# Designing a minibinder for a Flavobacteriales DUF7793 protein

The target is a DUF7793 domain-containing protein from a Flavobacteriales bacterium.

Target sequence: MTKITLNKATCHLLEEGVILVTYKNNVEIDINEVIEIRNTTHQLANGKAFVAIYDAGEDTLITKEAREISAKDGNITNRKAMAIIVKHLGQRIIANFFINLNKKIHPMKAFTNREDAVKWAKQFLDK

Starting binder sequence: PVSDLDLSFKDQREFNRLAAESKTADEAIAALEAFLRRVLPDVSEEEMEAKMAYIRRVVREYFAEQQ

Structure prediction before any mutation:
């Protein structure tokens, strides 16, 4: 199984150790959605180390609590890095500004380009 | 350090629209400054200028990469 479609997102194992989560446009993400996505990415990783790329849609909105929990999912899963794809430069700058102000459990970075995000995230796989 | 922001969904949509409308480095810088002043109303002008110096560098780097 390489792709699992959820109500608000699709989780896709692009290659061994690389998981893409693509959010729908105009959805509101709360704790329940984060937990569902966490469990799905864990299942797709099949117990192996992985990096995750989260591709936000237009107006993919997330609560503070959901954002905090998602950032810490690497404490519960074998996620080694988290890349976030946003649509616009301002979103990328704000995301990276706040990412760089907080202590992180593993590398985290925001991008506006999928190819850059995947390339960056794969650096943190140990094989 | 600036802690997690508790932005309403309305605030998130408003910022997303401004980010989408920015087509030049100057527009992006102006939108980001306006946003930061709204969400960080107690930040001194000195601290705001320090934040904006960083942001101007990042934005200009981005647009230089776009050629």
């Amino acid at each position: 199984m390489t792709k699992i479609t959820l109500n608000k997102a699709t989780c896709h194992l692009l290659e061994e150790g690389v998981i893409l989560v693509t959010y729908k446009n105009n959805v509101e993400i709360d704790i329940n959605e984060v937990i569902e996505i966490r469990n799905t990415t864990h299942q797709l990783a099949n117990g192996k180390a992985f990096v995750a790329i989260y591709d936000a849609g237009e107006d993919t909105l997330i609560t503070k609590e959901a954002r905090e929990i998602s950032a810490k999912d690497g404490n519960i899963t074998n996620r080694k890095a988290m890349a976030i794809i946003v649509k616009h430069l301002g979103q990328r700058i704000i995301a990276n500004f706040f990412i760089n102000l907080n202590k992180k459990i593993h590398p985290m970075k925001a991008f506006t380009n999928r190819e850059d995000a995947v390339k960056w995230a794969k650096q943190f796989l140990d094989k | 350090p600036v802690s997690d922001l508790d932005l309403s969904f309305k605030d998130q949509r408003e910022f997303n629209r401004l980010a989408a409308e920015s087509k030049t480095a100057d527009e992006a810088i102006a939108a980001l400054e306006a946003f930061l002043r709204r969400v960080l109303p107690d930040v001194s002008e000195e601290e705001m200028e320090a934040k904006m110096a960083y942001i101007r560098r990042v934005v200009r780097e981005y647009f230089a990469e776009q050629q």

All structures here are computer models, and the binding outcomes drawn from them are predictions rather than measurements.

## The edges of the interface

Candidate 1 modifies the starting binder, the first template. What does Leu5Glu + Phe9Trp + Ala19Asn do? Leu5 touches target Phe98 and makes a backbone hydrogen bond to Arg67. Phe9 rests on target Glu28, Leu61, Ile62 and Thr63, while Ala19 grazes target His88, Gly90 and Gln91.

Result: The candidate is predicted to bind more weakly and is set aside. Its placement is too uncertain to assign contacts, though charging a nonpolar contact or enlarging its neighbors could be costly.

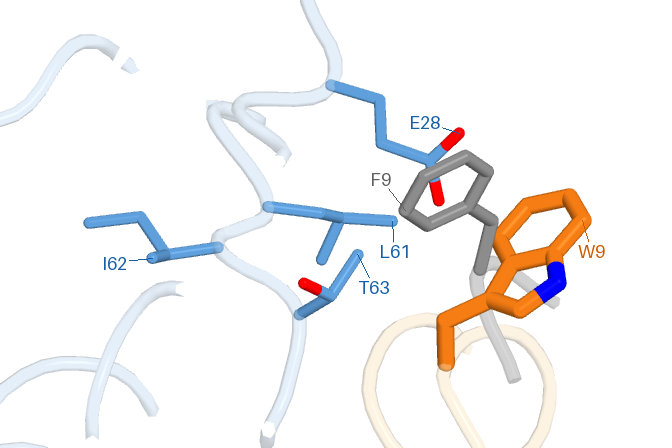
Phe9Trp beside target Glu28, Leu61, Ile62 and Thr63, with the old side chain gray, the new one orange and target residues blue. In every panel, a dashed line is a polar contact in that particular model; the text follows the consensus of the predictions, so the two can differ.

Candidate 2 is Ser3Lys + Ala19Phe. Loop residue Ser3 only brushes target Phe98, and Ala19 lies near target Gly90. How do longer side chains fare here?

Result: Weaker binding is predicted, so the template stays. No reliable pose emerges; a ring at binder position 19 may lack room.

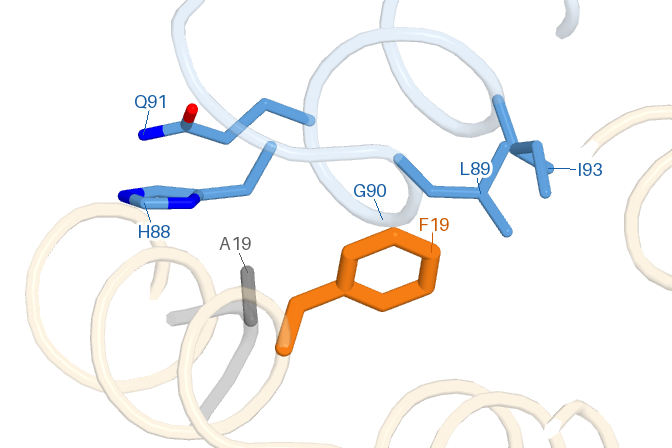
Ala19Phe, overlaid on the earlier pose, near target His88, Leu89, Gly90, Gln91 and Ile93.

Candidate 3 carries Tyr54Glu + Phe63Met in helix 3. Tyr54 has no consistent target contact, and Phe63 leans on target Leu89. What follows from replacing both rings?

Result: This candidate is expected to bind more weakly and is dropped. With no dependable pose, the contacts cannot explain why.

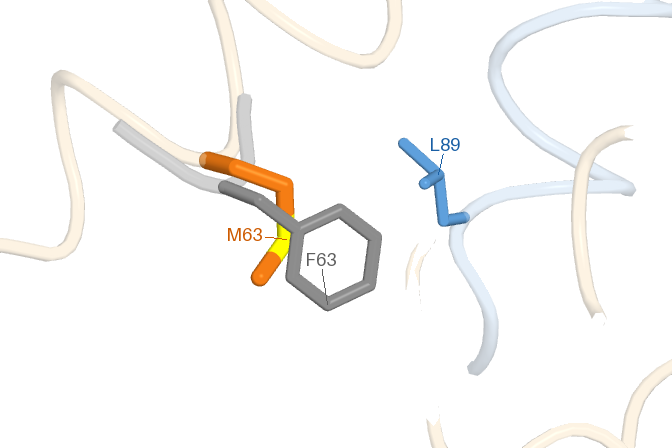
Phe63Met, overlaid on the earlier pose, beside target Leu89.

Candidate 4 combines Phe15Glu + Ala19Tyr. Phe15, in helix 1, covers target Gly90, Gln91 and Ile94, with Ala19 nearby. What happens when the ring moves to position 19 and a charge takes its place?

Result: Predicted binding is weaker, the pose is uncertain and the template is unchanged. Glutamate may suit this largely nonpolar spot poorly, and every candidate that enlarges Ala19 has fared worse.

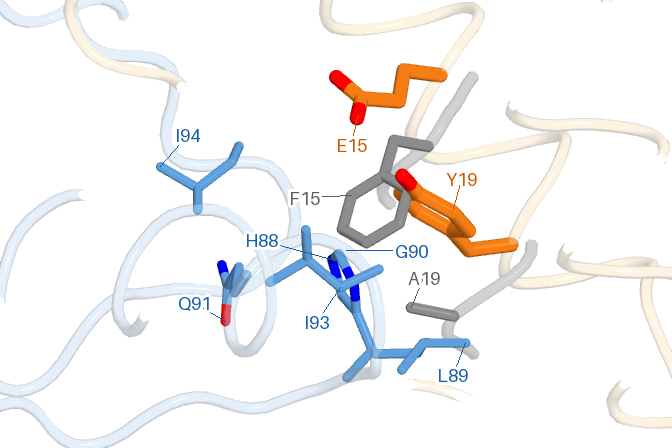
Phe15Glu + Ala19Tyr near target His88, Leu89, Gly90, Gln91, Ile93 and Ile94.

## Around the target's Ile93 helix

Candidate 5 is Leu32Lys + Val58Ile. Leu32, in helix 2, meets target Gly90, Ile93 and Ile94, and Val58, in helix 3, meets target Ile93. What do a new charge and an extra methylene do?

Result: The candidate is predicted to bind far more tightly and becomes the template. The pose shifts, setting Lys32 against target Leu89 and Ile93 and spreading Ile58 across target Arg92, Ile93, Asn96 and Phe97. Binder Val2 reaches target Phe97, and binder Asp4 gains target Leu101 and a salt bridge to Arg67. Some contacts go, including binder Asn16's hydrogen bond to target Asp59. Better seating along the target helix probably helps, but neither substitution can claim the gain alone.

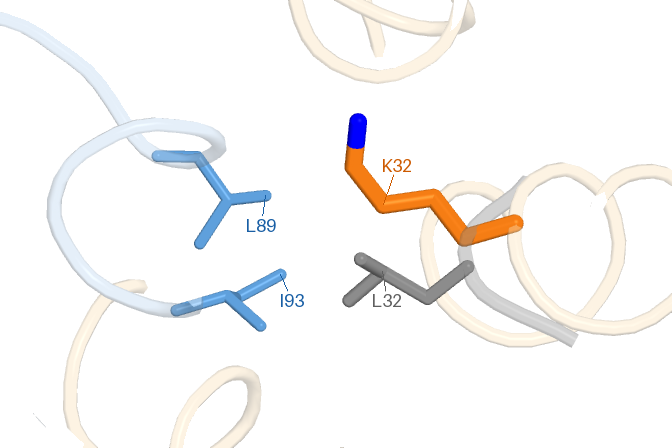
Leu32Lys beside target Leu89 and Ile93, with the old binder overlaid on the new pose.

Candidate 6 brings Phe9Leu + Glu21Ala + Tyr54Phe. Phe9 lies on the target's Leu61 loop, and Glu21 has no lasting target contact. Tyr54 now touches target Asn96, Phe97 and Asn100 and hydrogen-bonds to the Asn96 backbone. How does trimming all three work out?

Result: Tighter binding is predicted, and all three substitutions enter the template. Leu9 keeps target Glu28, Leu61 and Thr63 but loses Ile62, and Ala21 makes no steady contact. Phe54 keeps the same neighbors without the hydrogen bond, suggesting that the ring matters more than the hydroxyl. Since contacts are mainly lost, they do not explain the gain.

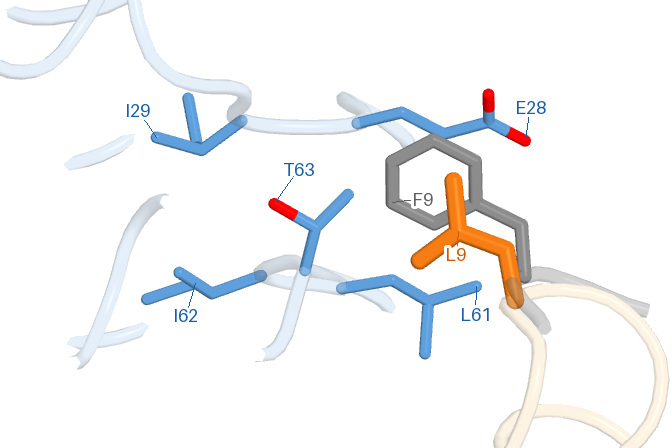
Phe9Leu among target Glu28, Ile29, Leu61, Ile62 and Thr63.

Candidate 7 is Ala28Ile + Phe54Leu. Binder Ala28 skims target Leu89, while Phe54 spans target Asn96, Phe97 and Asn100. What is the effect of branched side chains at both sites?

Result: It is predicted to bind more weakly and is not kept. Ile28 still only skims target Leu89, and Leu54 retains just Phe97. Leucine probably lacks the flat breadth needed to cover the asparagines.

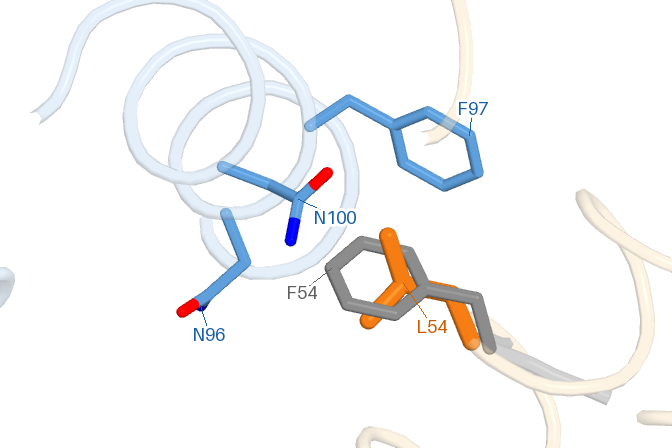
Phe54Leu beside target Asn96, Phe97 and Asn100.

## Helix 1 and the N-terminal loop

Candidate 8 pairs Asn16Tyr + Glu49Gln. Asn16 sits against target His88 and Gly90, and Glu49 has no regular partner on the target. What does a ring at position 16 change?

Result: Predicted binding is about the same, so the template stands. Tyr16 adds target Leu61, Gln91 and Ile94, while Gln49 remains uninvolved. More contact does not necessarily mean tighter predicted binding.

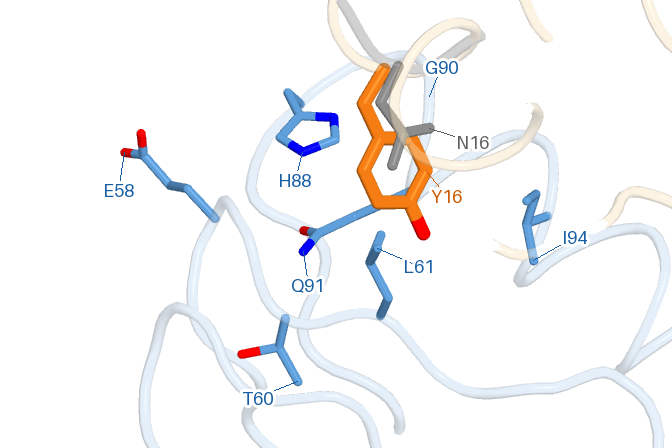
Asn16Tyr among target Glu58, Thr60, Leu61, His88, Gly90, Gln91 and Ile94.

Candidate 9 makes Leu9Met + Phe15Val. Leu9 touches target Glu28, Leu61 and Thr63, and Phe15 now rests on target Ile93 and Ile94. How do these nonpolar exchanges fare?

Result: The models predict far weaker binding, and the pair is discarded. Met9 keeps the same partners, but Val15 leaves both isoleucines and merely grazes target Gly90. Valine's low helix propensity may contribute, though neither substitution is isolated.

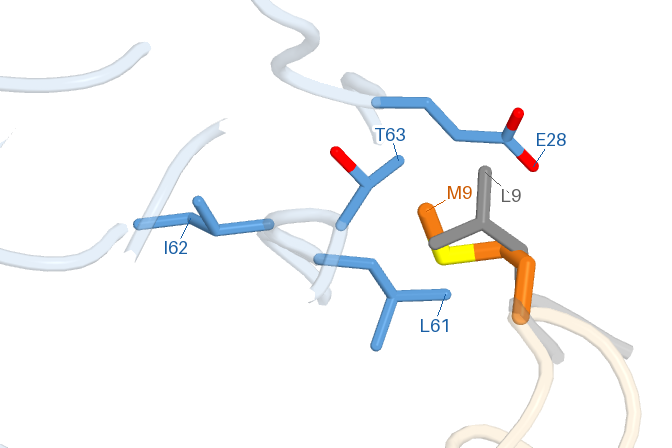
Leu9Met beside target Glu28, Leu61, Ile62 and Thr63.

Candidate 10 is Val2Tyr + Asp4Arg + Glu65Val. Val2 touches target Phe97, Asp4 pairs with target Arg67 and touches Leu101, and Glu65, in helix 3, pairs with target Arg92. What becomes of predicted binding?

Result: It is far weaker, and the template remains. Tyr2 only brushes target Asn100, Arg4 keeps Leu101 alone, and Val65 has no steady contact. Losing both salt bridges is a likely cause, since the target's arginines no longer have these acids to balance them.

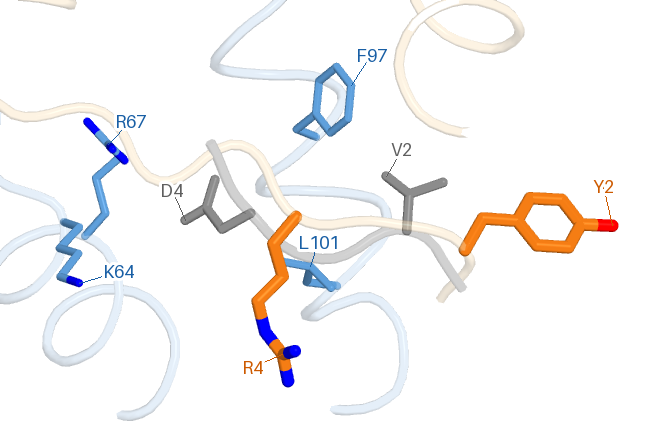
Val2Tyr + Asp4Arg near target Lys64, Arg67, Phe97 and Leu101.

Candidate 11 tries Phe15Ala + Ile58Leu. Phe15 contacts target Ile93 and Ile94, and Ile58 contacts target Arg92, Ile93 and Asn96. What comes of removing the ring and moving the branch?

Result: The candidate is predicted to bind about as tightly as the template, which stays. Ala15 has no steady contact, Leu58 holds target Ile93 and Asn96, and binder Leu5 reaches target Ile94. The ring appears dispensable here, so its absence alone is unlikely to explain candidate 9.

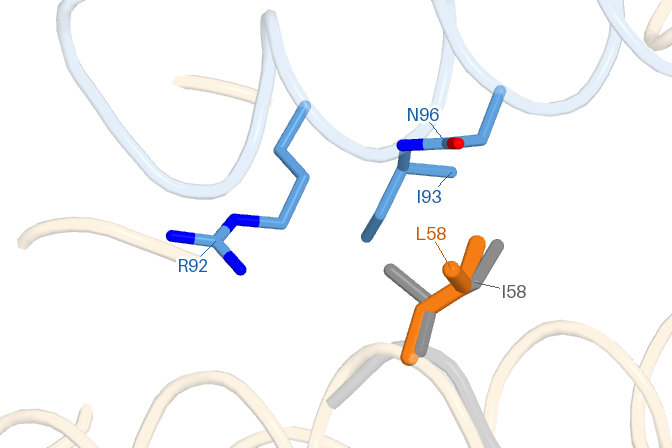
Ile58Leu beside target Arg92, Ile93 and Asn96.

Candidate 12 carries Asp6Tyr + Asn16Arg + Lys51Ile. Asp6 touches target Lys64, Asn16 touches target His88 and Gly90, and Lys51 lies along target Phe97. How does this redistribution of charge play out?

Result: Much weaker binding is expected, and the candidate is dropped without a trustworthy pose. Tyrosine is tolerated at binder position 16, so size alone is an unlikely explanation there. Arginine's charge or either other substitution could be responsible.

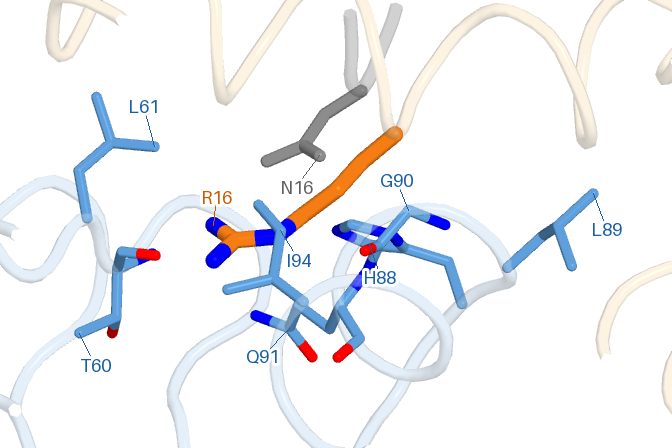
Asn16Arg, overlaid on the earlier pose, near target Thr60, Leu61, His88, Leu89, Gly90, Gln91 and Ile94.

## The face of helix 3

Candidate 13 is Lys51Ala + Phe54Tyr + Glu65Tyr. Lys51 and Phe54 share target Phe97, Phe54 also meets target Asn96 and Asn100, and Glu65 pairs with target Arg92. What happens when all three change?

Result: Predicted binding is far weaker, so none is kept. The binder docks differently, with Ala51 on target Leu89, Tyr54 on target His88, Gly90, Gln91 and Ile94, and Tyr65 without a steady partner. Tyr54 fits the earlier pose in candidate 5, which makes the other substitutions likelier causes.

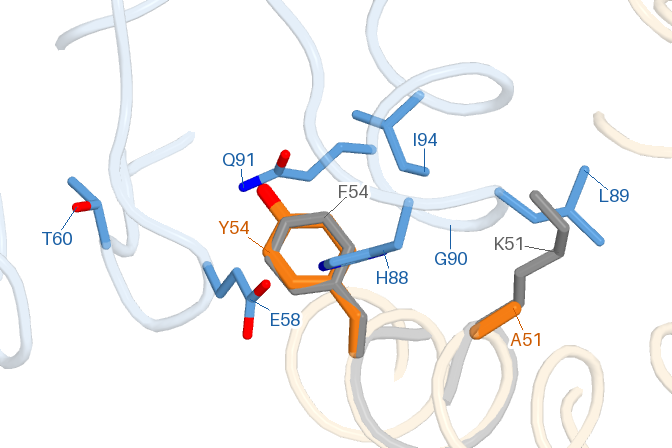
Lys51Ala + Phe54Tyr near target His88, Leu89, Gly90, Gln91 and Ile94, with the old binder overlaid on the new pose.

Candidate 14 combines Phe15Leu + Ile55Val + Glu65Gln. Phe15 meets target Ile93 and Ile94, Ile55 meets target Ile93 and Phe97, and Glu65 bridges to target Arg92. What do these conservative substitutions do?

Result: The candidate is predicted to bind far more weakly and is left behind. Leu15 touches target Gly90 and Ile94, Val55 keeps its partners, and Gln65 only grazes target Arg92. Glutamine has glutamate's shape without its charge, and every candidate losing this salt bridge has suffered, making it the leading suspect.

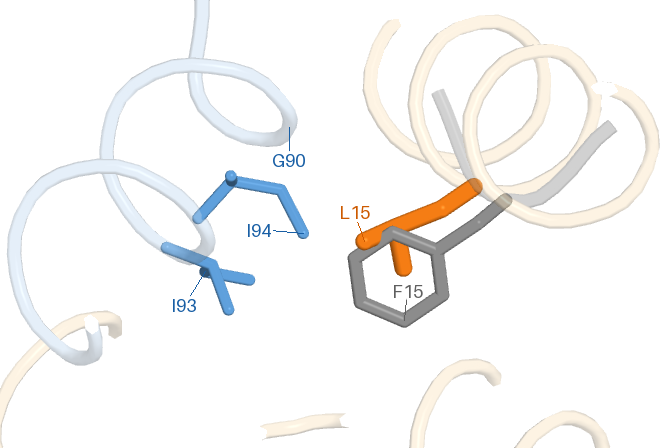
Phe15Leu beside target Gly90, Ile93 and Ile94.

Candidate 15 is Arg13Met + Ile58Tyr. Arg13, in helix 1, forms a salt bridge with target Glu28 and touches Leu61, while Ile58 nestles among target Arg92, Ile93 and Asn96. How do methionine and tyrosine compare?

Result: They give much weaker predicted binding, leaving the template in place. Met13 keeps target Leu61 but loses the salt bridge, and Tyr58 retains only target Asn96. The ring may be too bulky for a site that accepts isoleucine and leucine.

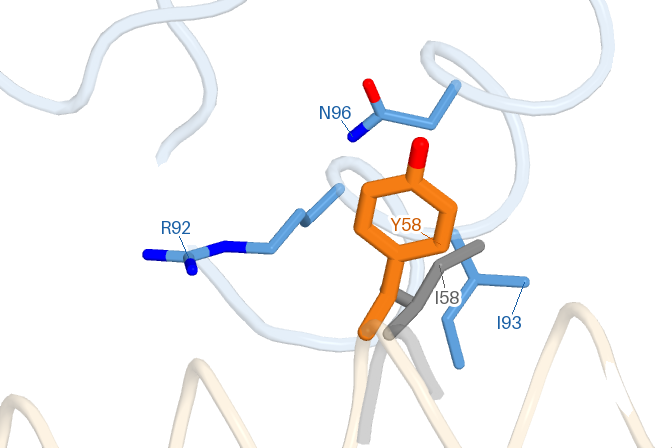
Ile58Tyr beside target Arg92, Ile93 and Asn96.

## Around the target's Leu61 loop

Candidate 16 makes Gln12Arg + Phe15Tyr. Gln12 hydrogen-bonds to the backbone of target Ile62 and touches Ile94, and Phe15 lies on target Ile93 and Ile94. What do an added charge and hydroxyl bring?

Result: Far weaker binding is predicted, and the pair is not adopted. Arg12 preserves glutamine's contacts but sits close to target Arg67, while Tyr15 keeps only target Ile93. Repulsion between the arginines is a plausible cause.

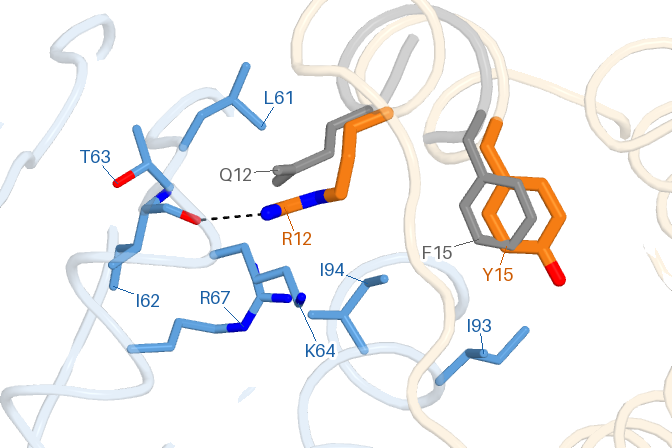
Gln12Arg + Phe15Tyr near target Leu61, Ile62, Thr63, Lys64, Arg67, Ile93 and Ile94.

Candidate 17 is Ser3Asp + Asp6Met + Arg13Glu. Ser3 brushes target Phe97 and Leu101, Asp6 touches target Lys64, and Arg13 pairs with target Glu28 beside Leu61. What follows from rearranging these charges?

Result: The candidate is expected to bind more weakly, so the template holds. Asp3 stays peripheral, Met6 only skims target Lys64, and Glu13 keeps target Leu61 without the salt bridge. Together with candidate 15, this suggests that target Glu28 favors a positive partner.

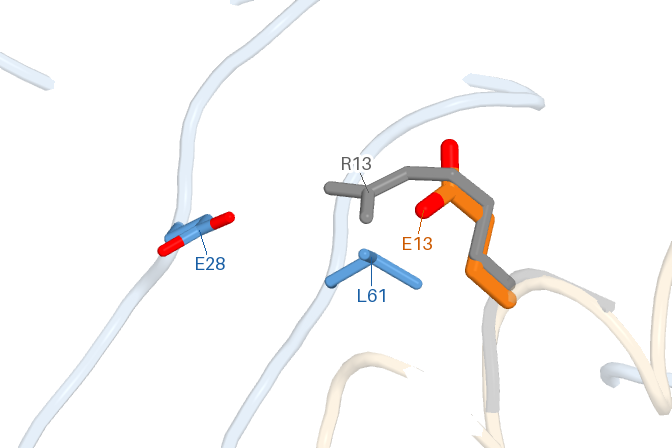
Arg13Glu beside target Glu28 and Leu61.

Candidate 18 introduces Leu5Met + Gln12Met. Leu5 rests on target Phe97, and Gln12 touches target Ile94 and hydrogen-bonds to the Ile62 backbone. How does methionine serve at each site?

Result: Predicted binding is essentially unchanged, and the template stays. Met5 keeps target Phe97 and adds a backbone hydrogen bond to Arg67. Met12 loses its hydrogen bond but touches target Leu61 and Ile94, so these gains may offset the loss.

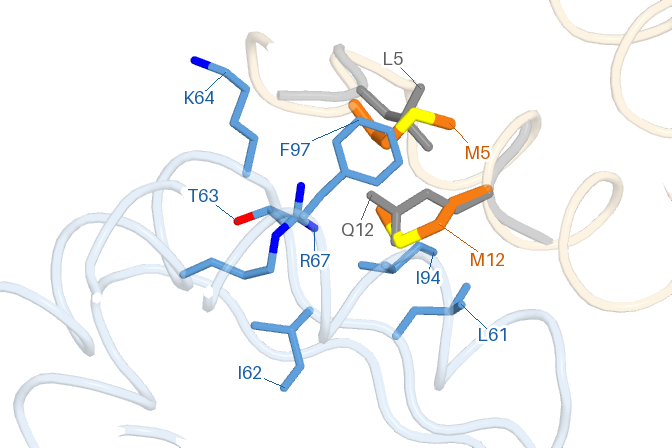
Leu5Met + Gln12Met near target Leu61, Ile62, Thr63, Lys64, Arg67, Ile94 and Phe97.

Candidate 19 is Leu5Ile + Leu9Ala. Leu5 contacts target Phe97, and Leu9 contacts target Glu28, Leu61 and Thr63. What is the effect of reshaping one leucine and shortening the other?

Result: The prediction is about level with the template, which is retained. Ile5 holds target Phe97, and Ala9 just grazes target Glu28 and Leu61. Binder Gln12 gains target Leu61 and a hydrogen bond to Arg67, perhaps compensating.

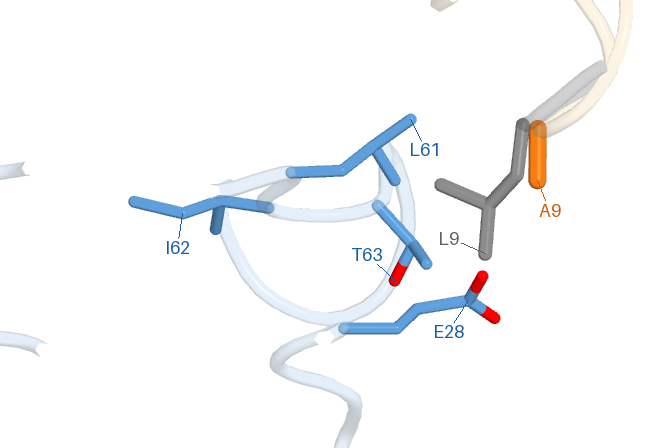
Leu9Ala beside target Glu28, Leu61, Ile62 and Thr63.

## What this target wants from a binder

The best design is candidate 6, carrying Phe9Leu + Glu21Ala + Leu32Lys + Tyr54Phe + Val58Ile. It is predicted to bind far more tightly than the starting binder, with a confidently modeled interface.

Final binder sequence: PVSDLDLSLKDQREFNRLAAASKTADEAIAAKEAFLRRVLPDVSEEEMEAKMAFIRRIVREYFAEQQ

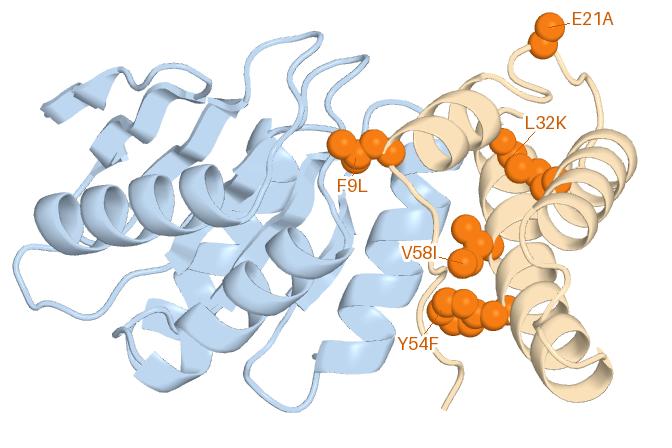
The final complex, with the target pale blue, the binder pale orange and side chains that differ from the start as orange spheres.

Because substitutions come in groups, preferences at single positions are inferences. The predictions favor close packing along the target surface from Leu89 to Asn100. On the binder, that means phenylalanine at 54 over target Asn96, Phe97 and Asn100, and isoleucine or leucine at 58 against target Ile93. Binder Lys32, Lys51, Ile55, Val59 and Tyr62 complete this face, while Val2 and a nonpolar residue at 5 meet target Phe97.

They also favor complementary charges around that patch: binder Asp4 with target Arg67, binder Arg13 with target Glu28 and, most consistently, binder Glu65 with target Arg92.

Helix 1 allows some latitude, accepting leucine or alanine at 9, glutamine or methionine at 12, and asparagine or tyrosine at 16. Position 15 accepts phenylalanine or alanine, although candidates with other residues there fare worse.

The predictions argue against breaking the salt bridges, placing a positive charge at binder position 12 near target Arg67, losing the ring at 54 or adding one at 58. Replacing binder Lys51 and, at least in the starting pose, enlarging Ala19 also go with weaker predicted binding.